# Side-chain substitutions at the interface of a minibinder with RsfS

The target is ribosomal silencing factor RsfS from Eubacteriales.

Target sequence: MEKMIKKIHELLLDKKAQDIVTLSLKEVTTIADYFIVATGTSSTHINALSEHIEKELAKEHVYPKHKEGKLRGEWVLMDYTDIVIHIFNKELRSYYDLERIWNDAKRIEI

Starting binder sequence: SEEEEKIRAAAKLLRFAALVLRAGINRFFGDDDPLVKKLSALISSDGDPEEDIEKLKEAFSAVIEKMKAAGKPDPEMVEFINEVLKKKDELLQ

This is the structural model for those sequences.
Amino acid sequence: MEKMIKKIHELLLDKKAQDIVTLSLKEVTTIADYFIVATGTSSTHINALSEHIEKELAKEHVYPKHKEGKLRGEWVLMDYTDIVIHIFNKELRSYYDLERIWNDAKRIEI
Amino acid sequence: SEEEEKIRAAAKLLRFAALVLRAGINRFFGDDDPLVKKLSALISSDGDPEEDIEKLKEAFSAVIEKMKAAGKPDPEMVEFINEVLKKKDELLQ
Repeated sequence: MEKMIKKIHELLLDKKAQDIVTLSLKEVTTIADYFIVATGTSSTHINALSEHIEKELAKEHVYPKHKEGKLRGEWVLMDYTDIVIHIFNKELRSYYDLERIWNDAKRIEI
Repeated sequence: SEEEEKIRAAAKLLRFAALVLRAGINRFFGDDDPLVKKLSALISSDGDPEEDIEKLKEAFSAVIEKMKAAGKPDPEMVEFINEVLKKKDELLQ
């Protein structure tokens, strides 16, 4: 799990994602073990981030259960079961404020 | 119009919450579960956003009850739902 989180973090950095945060939800909620939240600067950038992650993890035979966010590219959610990746533009990330909603979540430094 | 934009924004917010909740319950019940399928349909809906808002609210209540019935009550999930519904109401003002 920690190795997978570090891999995803590196893949996000490879494509210049901004403000990458990992939240541990273990023992907080059953929704996921971890949220990884990142900011993309445009719809093209958000899509490139998600494609890079998906392609590189597929080389290790790791596939998302669901990938959502559609064409508009304002946000993408990638559901890897225990890890859920959220890539937002800056405006939507501030609005949804997942870090605040999950008050008891622990921020993990990578 | 401004009112129509608010309704679409509210529906979009609730669809986001549905994605998060589907990920959660899918871990336990799988894609064949009727509630997982209902969330999936609402996430992909091109229908009337006002009707979808009401259906999404009903689905969120069903998620809470399903988790309780499975012996997995989740107060933080309930709080997430409540915060999302509060933000939805703020959008509609």

All structures and outcomes here are computed rather than measured, and real binding may differ.

## Helix 1 and its polar contacts

The first step, K12E in binder helix 1, is predicted to strengthen binding greatly. The lysine forms a salt bridge with target E74, whereas the glutamate only grazes target Y96, so local contacts do not explain the gain. Further along the helix, binder R22 gains a hydrogen bond to target H66 and binder R27 settles against target D82, suggesting that the helix seats better. This variant becomes the parent sequence, on which further substitutions are made.

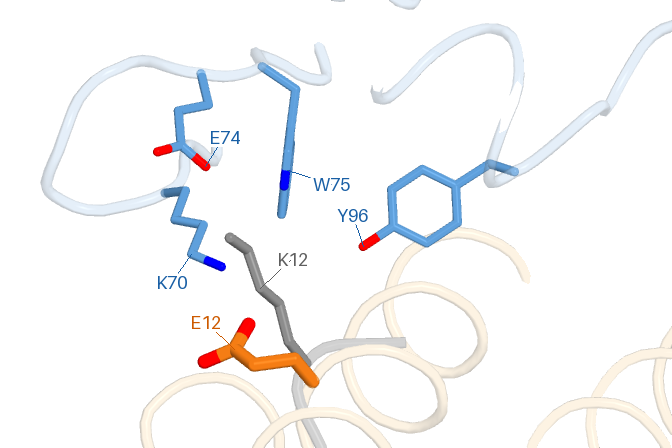
K12E beside target K70, E74, W75 and Y96, with the old side chain gray, the new one orange and target residues blue. The close-ups each come from a single predicted structure, whose polar contacts are dashed; the discussion ignores those that don't recur across predictions.

For N26S, the model expects binding to fall. The asparagine hydrogen bonds to target H66 and, through the backbone, to target K65. The shorter serine only brushes these residues, which probably accounts for the loss here, and the parent keeps N26.

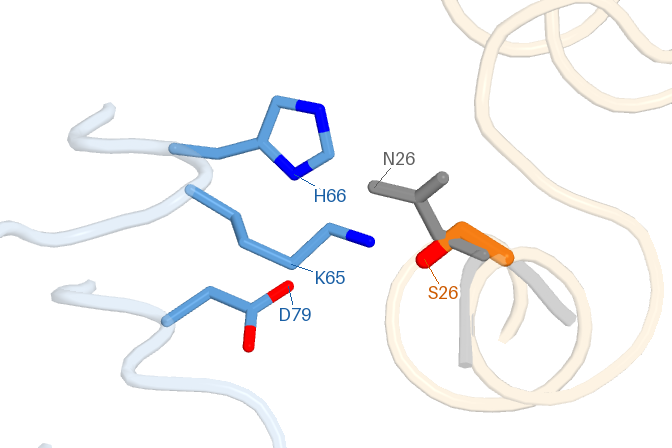
N26S with target K65, H66 and D79.

When E12M is introduced into the parent sequence, predicted binding weakens. Methionine makes only glancing contact with target E74, L92 and Y96, while packing is lost between binder R27 and target D82 and between binder E76 and target W102. The hydrophobic side chain apparently offers little in exchange for the charge.

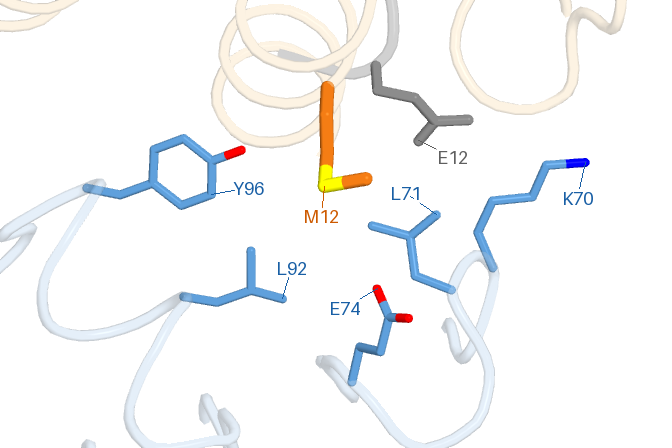
E12M among target K70, E74, L92 and Y96.

The R27G variant's modelled engagement with the target fades sharply. The arginine forms salt bridges with target D33 and D82, hydrogen bonds to the target backbone at T30 and T81, and rests against target A32. Glycine has no side chain to serve this acidic site, and its flexibility may also loosen the helix.

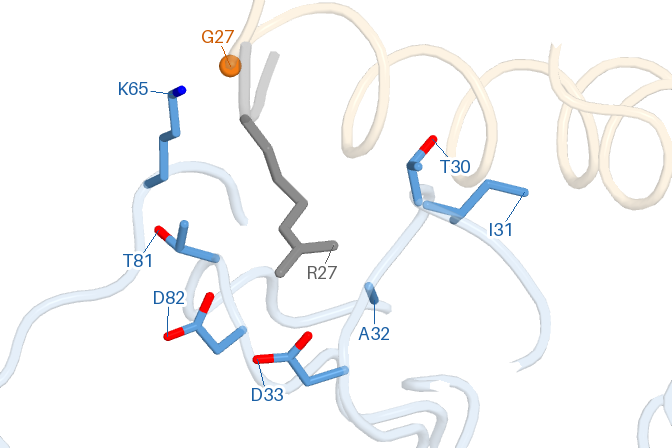
R27G with target T30, A32, D33, T81 and D82.

## Helix 4 and the target surface around W102

For the E76K variant, predicted affinity rises far above that of the parent. The glutamate lies against target V28 and W102, close to the like charge of target D104. Lysine preserves the packing, extends it to target T29, hydrogen bonds to the backbone of target I101 and forms a salt bridge with D104. Turning repulsion into attraction is the likely main benefit, although binder E12 also gains a salt bridge with target K70. E76K is carried forward.

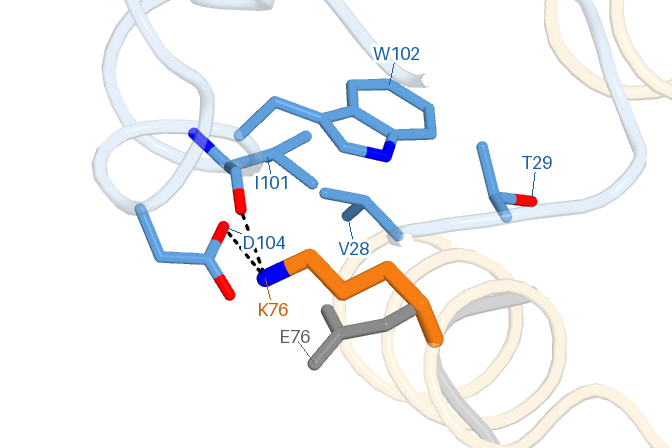
E76K with target V28, T29, I101, W102 and D104.

In the computational screen, E83D is predicted to weaken binding. Aspartate retains the salt bridge with target R100 and adds contact with target I101, so the cause is not evident locally. Elsewhere, binder E12 loses its bridge to target K70.

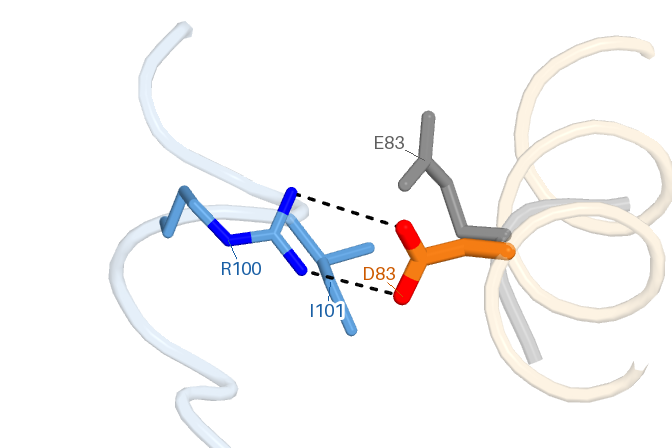
E83D beside target R100 and I101.

For V84M, the model expects binding to hold. Valine has no consistent target contact, and methionine only skims target Y96 and I101. Small packing gains nearby may be offset by binder K87 approaching the like charge of target R100. The parent keeps V84.

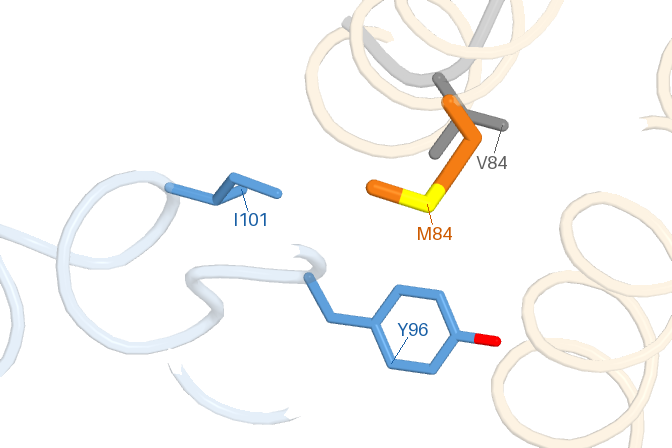
V84M near target Y96 and I101.

## The target's T30 loop and aromatic patch

When F28H/M67S is introduced, predicted binding is essentially unchanged, and the pair is not retained. Histidine lies against target T30 as phenylalanine does and adds a hydrogen bond to its backbone, while serine in binder helix 3 gives up the methionine's contact with the same residue. The effects may cancel, or both may be small.

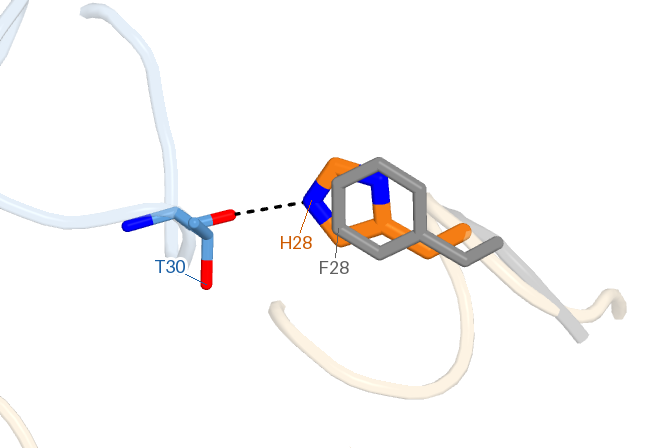
F28H against target T30.

The L21F variant's computed engagement drops steeply. Both side chains make only marginal contact with target I31, but with phenylalanine, binder M67 and D74 lose their packing against target T30. The larger ring may disturb the arrangement of the binder's own helices.

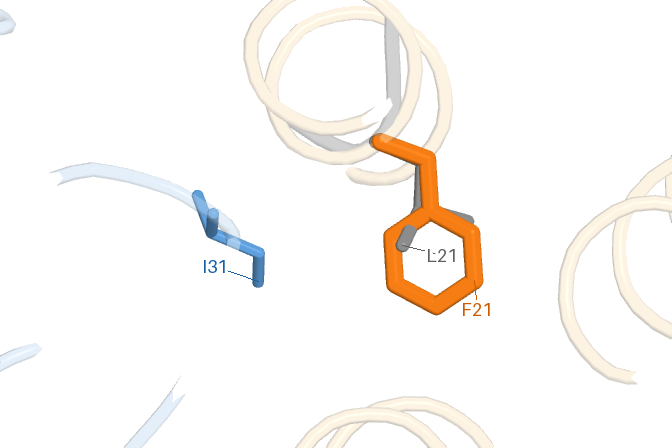
L21F near target I31.

For F16L/R27K, predicted affinity falls far below that of the parent. Binder F16 nestles among target W75, F88, Y96 and L98; leucine loses F88 and L98 and instead meets target K70 and L71. Lysine at binder position 27 keeps the hydrogen bond to the target T30 backbone but neither salt bridge, suggesting that charge alone cannot replace arginine's broad guanidinium group. Either substitution could dominate the loss.

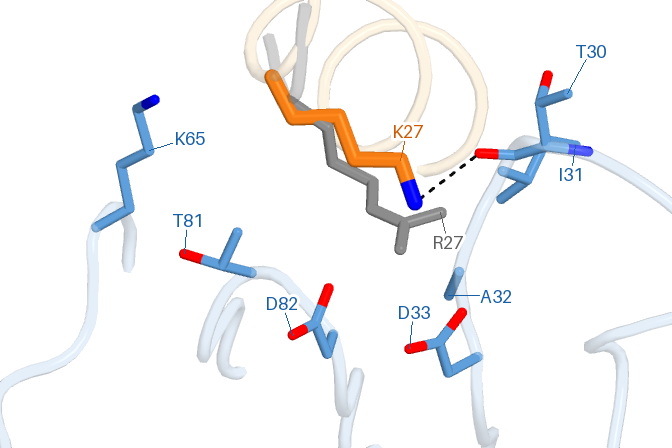
R27K with target T30, A32, D33, T81 and D82.

## Charged side chains facing target E68, R100 and K70

R22L is predicted to weaken binding severely. The arginine forms a salt bridge with target E68 and both contacts and hydrogen bonds to target H66. Leucine finds no lasting partner, and binder D31 also loses its hydrogen bond to H66. This polar stretch of target strand appears to need a long, charged side chain.

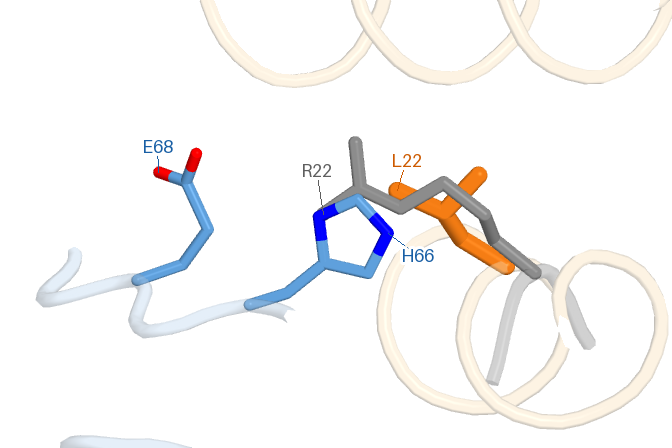
R22L opposite target H66 and E68.

For E83Q/K87L, the model expects binding to fall markedly. Glutamine touches target I101 but gives up the salt bridge with target R100, while leucine stays against target Y95 but cannot hydrogen bond to its backbone. Packing seems a poor replacement for these polar links, though this step cannot separate their contributions.

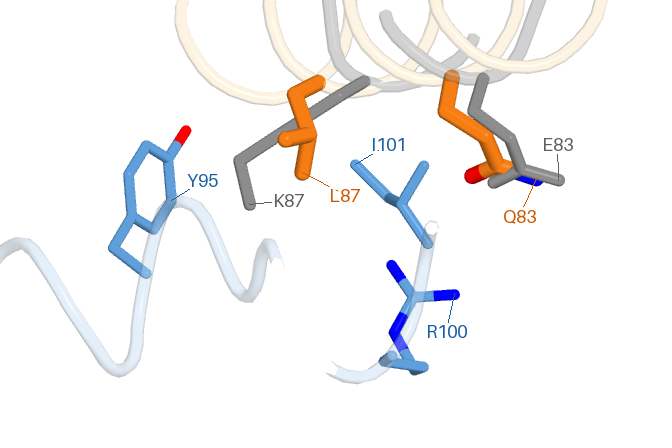
E83Q/K87L with target Y95, R100 and I101.

When E12V is introduced into the parent sequence, modelled binding is much weakened. Valine trades the salt bridge with target K70 for contact with target W75, and binder M67 and D74 lose packing against target T30. Lysine, methionine and valine all fare worse than glutamate here, consistent with a preference for negative charge near K70.

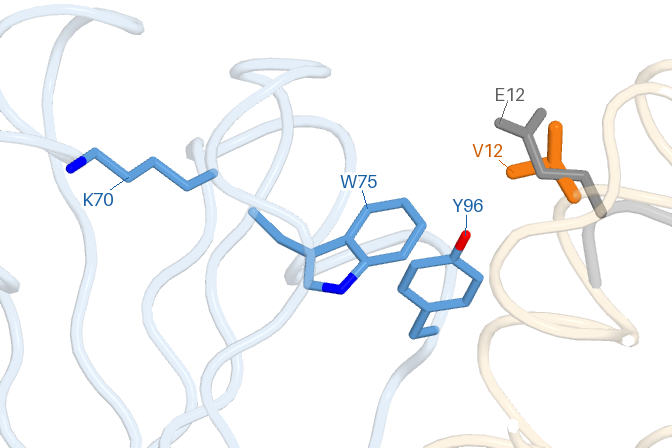
E12V with target K70, W75 and Y96.

## The middle of helix 1 and the D74 loop

The L19A/S26-containing variant, L19A/N26S, is expected to engage the target more strongly. Alanine keeps the leucine's contact with target E68 but releases target W75, which now touches and hydrogen bonds to binder E12; binder F16 also reaches target H86. Serine preserves the backbone hydrogen bond with target K65 but loses the bond to target H66. Because N26S alone is unfavorable in an earlier parent, the room made by L19A is a plausible cause, although L19A is not tested alone. Both substitutions enter the parent sequence.

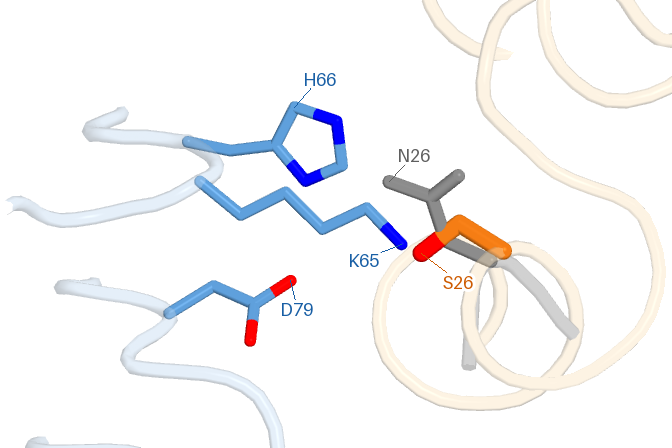
N26S, from the L19A/N26S pair, with target K65, H66 and D79.

For G24W/D74Q, computed affinity falls far below that of the new parent. Binder D74 hydrogen bonds to target T29 and T30, including the T30 backbone, whereas glutamine scarcely meets this loop. Tryptophan adds its own hydrogen bond to T30 and leans on target I31. The lost aspartate network, the added bulk or both may be responsible.

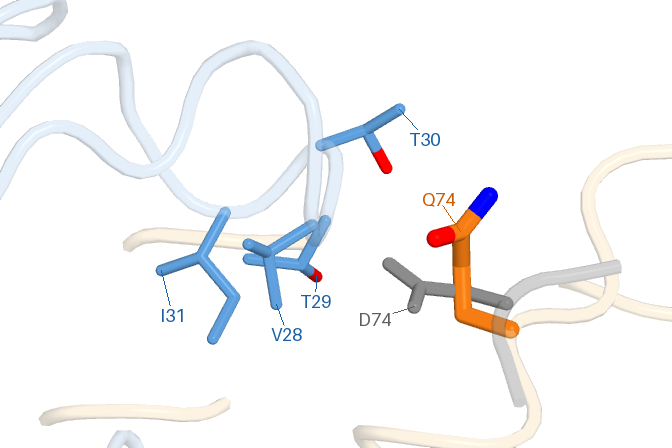
D74Q beside target V28, T29, T30 and I31.

In the screen, V20M is predicted to weaken binding. Valine sits against target I31, while methionine reaches instead to target F35, H86, L98 and W102. Binder E12 meanwhile loses its contacts with target K70 and W75, so the longer side chain may gain its reach by shifting the helix.

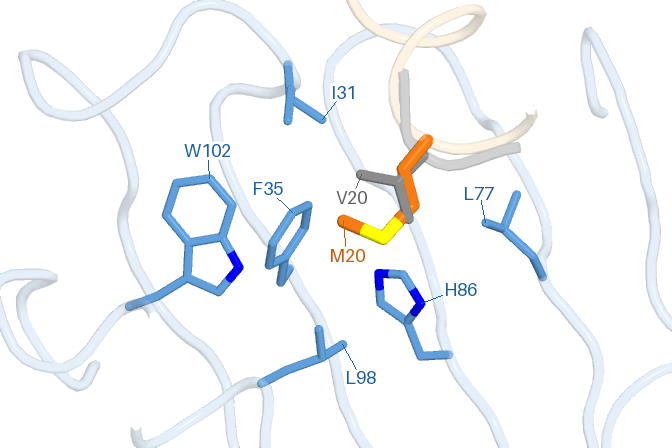
V20M among target I31, F35, H86, L98 and W102.

For A23F/R27I, the model expects a large fall in binding. Phenylalanine retains the alanine's contact with target D79 and adds target V84, but isoleucine forfeits the salt bridges with target D33 and D82 and the hydrogen bond to target T30. The parallel with R27G implicates the missing arginine, without excluding a cost from A23F.

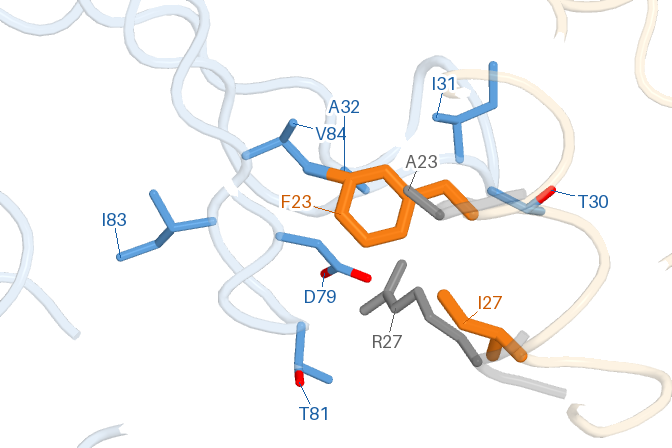
A23F/R27I with target T30, I31, D79 and V84.

## Binder phenylalanines and the target's hydrophobic surface

When R15D/F16T is introduced, predicted binding weakens greatly. Aspartate replaces a like-charge approach to target K70 with a salt bridge, but threonine loses the phenylalanine's contacts with target H86, F88, Y96 and L98, and binder E12 disengages from target K70 and W75. Losing the ring probably outweighs the improved charge pairing, though the substitutions are not tested separately.

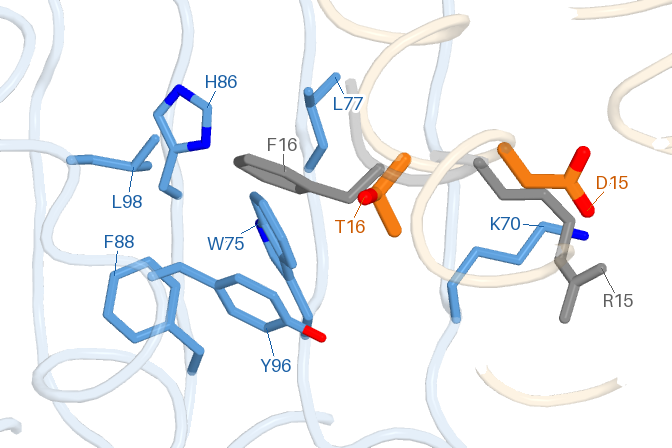
R15D/F16T with target K70, W75, H86, F88, Y96 and L98.

The M67A/F80L variant's modelled engagement remains steady. Binder M67 only grazes target T30 in this parent, so alanine has little to lose. Leucine at binder position 80 lets go of target I101 but stays against target W102, which may suffice. The pair is not carried forward.

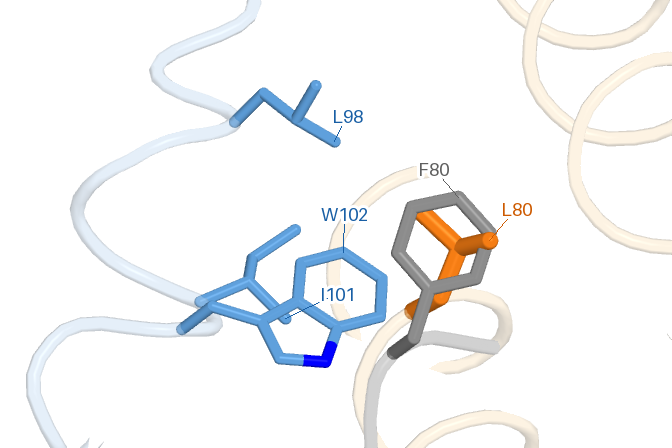
F80L beside target L98, I101 and W102.

## The interface as a whole

The highest-ranked variant carries K12E/L19A/N26S/E76K and is predicted to bind far better than the starting design, with a confidently modelled interface.

Its sequence is: SEEEEKIRAAAELLRFAAAVLRAGISRFFGDDDPLVKKLSALISSDGDPEEDIEKLKEAFSAVIEKMKAAGKPDPKMVEFINEVLKKKDELLQ

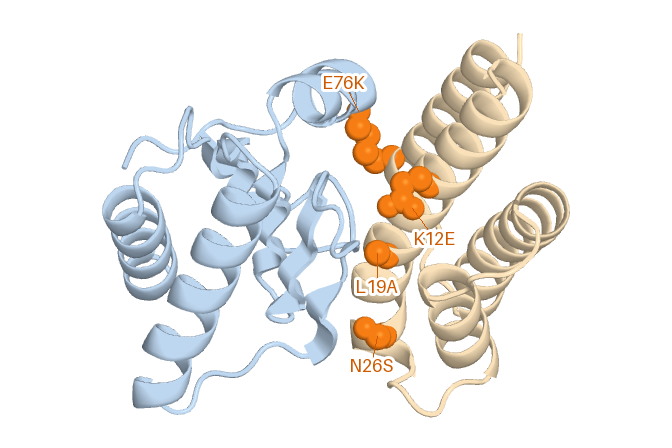
The final complex, with the target pale blue, the binder pale orange and side chains that differ from the start as orange spheres.

The predictions favor a binder whose helices 1 and 4 combine hydrophobic packing with matched charges. In helix 1, they favor phenylalanine at position 16 against target W75, F88, Y96 and L98, arginine at 22 for target H66 and E68, and arginine at 27 for target D33 and D82. Glutamate is preferred at binder position 12, near target K70 and W75, and lysine at 76 in helix 4, opposite target D104. Glutamate at 83 suits target R100 better than the shorter aspartate. Support for binder F16 comes only from paired substitutions, as does that for binder D74 at the target's T29–T30 loop and binder K87 at the target Y95 backbone.

Compact side chains are favored in the middle of helix 1, with valine at 20 and alanine at 19, the latter tested alongside serine at 26. Binder positions 28, 67, 80 and 84 tolerate the replacements tried. The predictions argue against adding bulk at 20 or 21, shrinking the ring at 16, and exchanging charged anchors for hydrophobic residues, even where the exchange creates new contacts.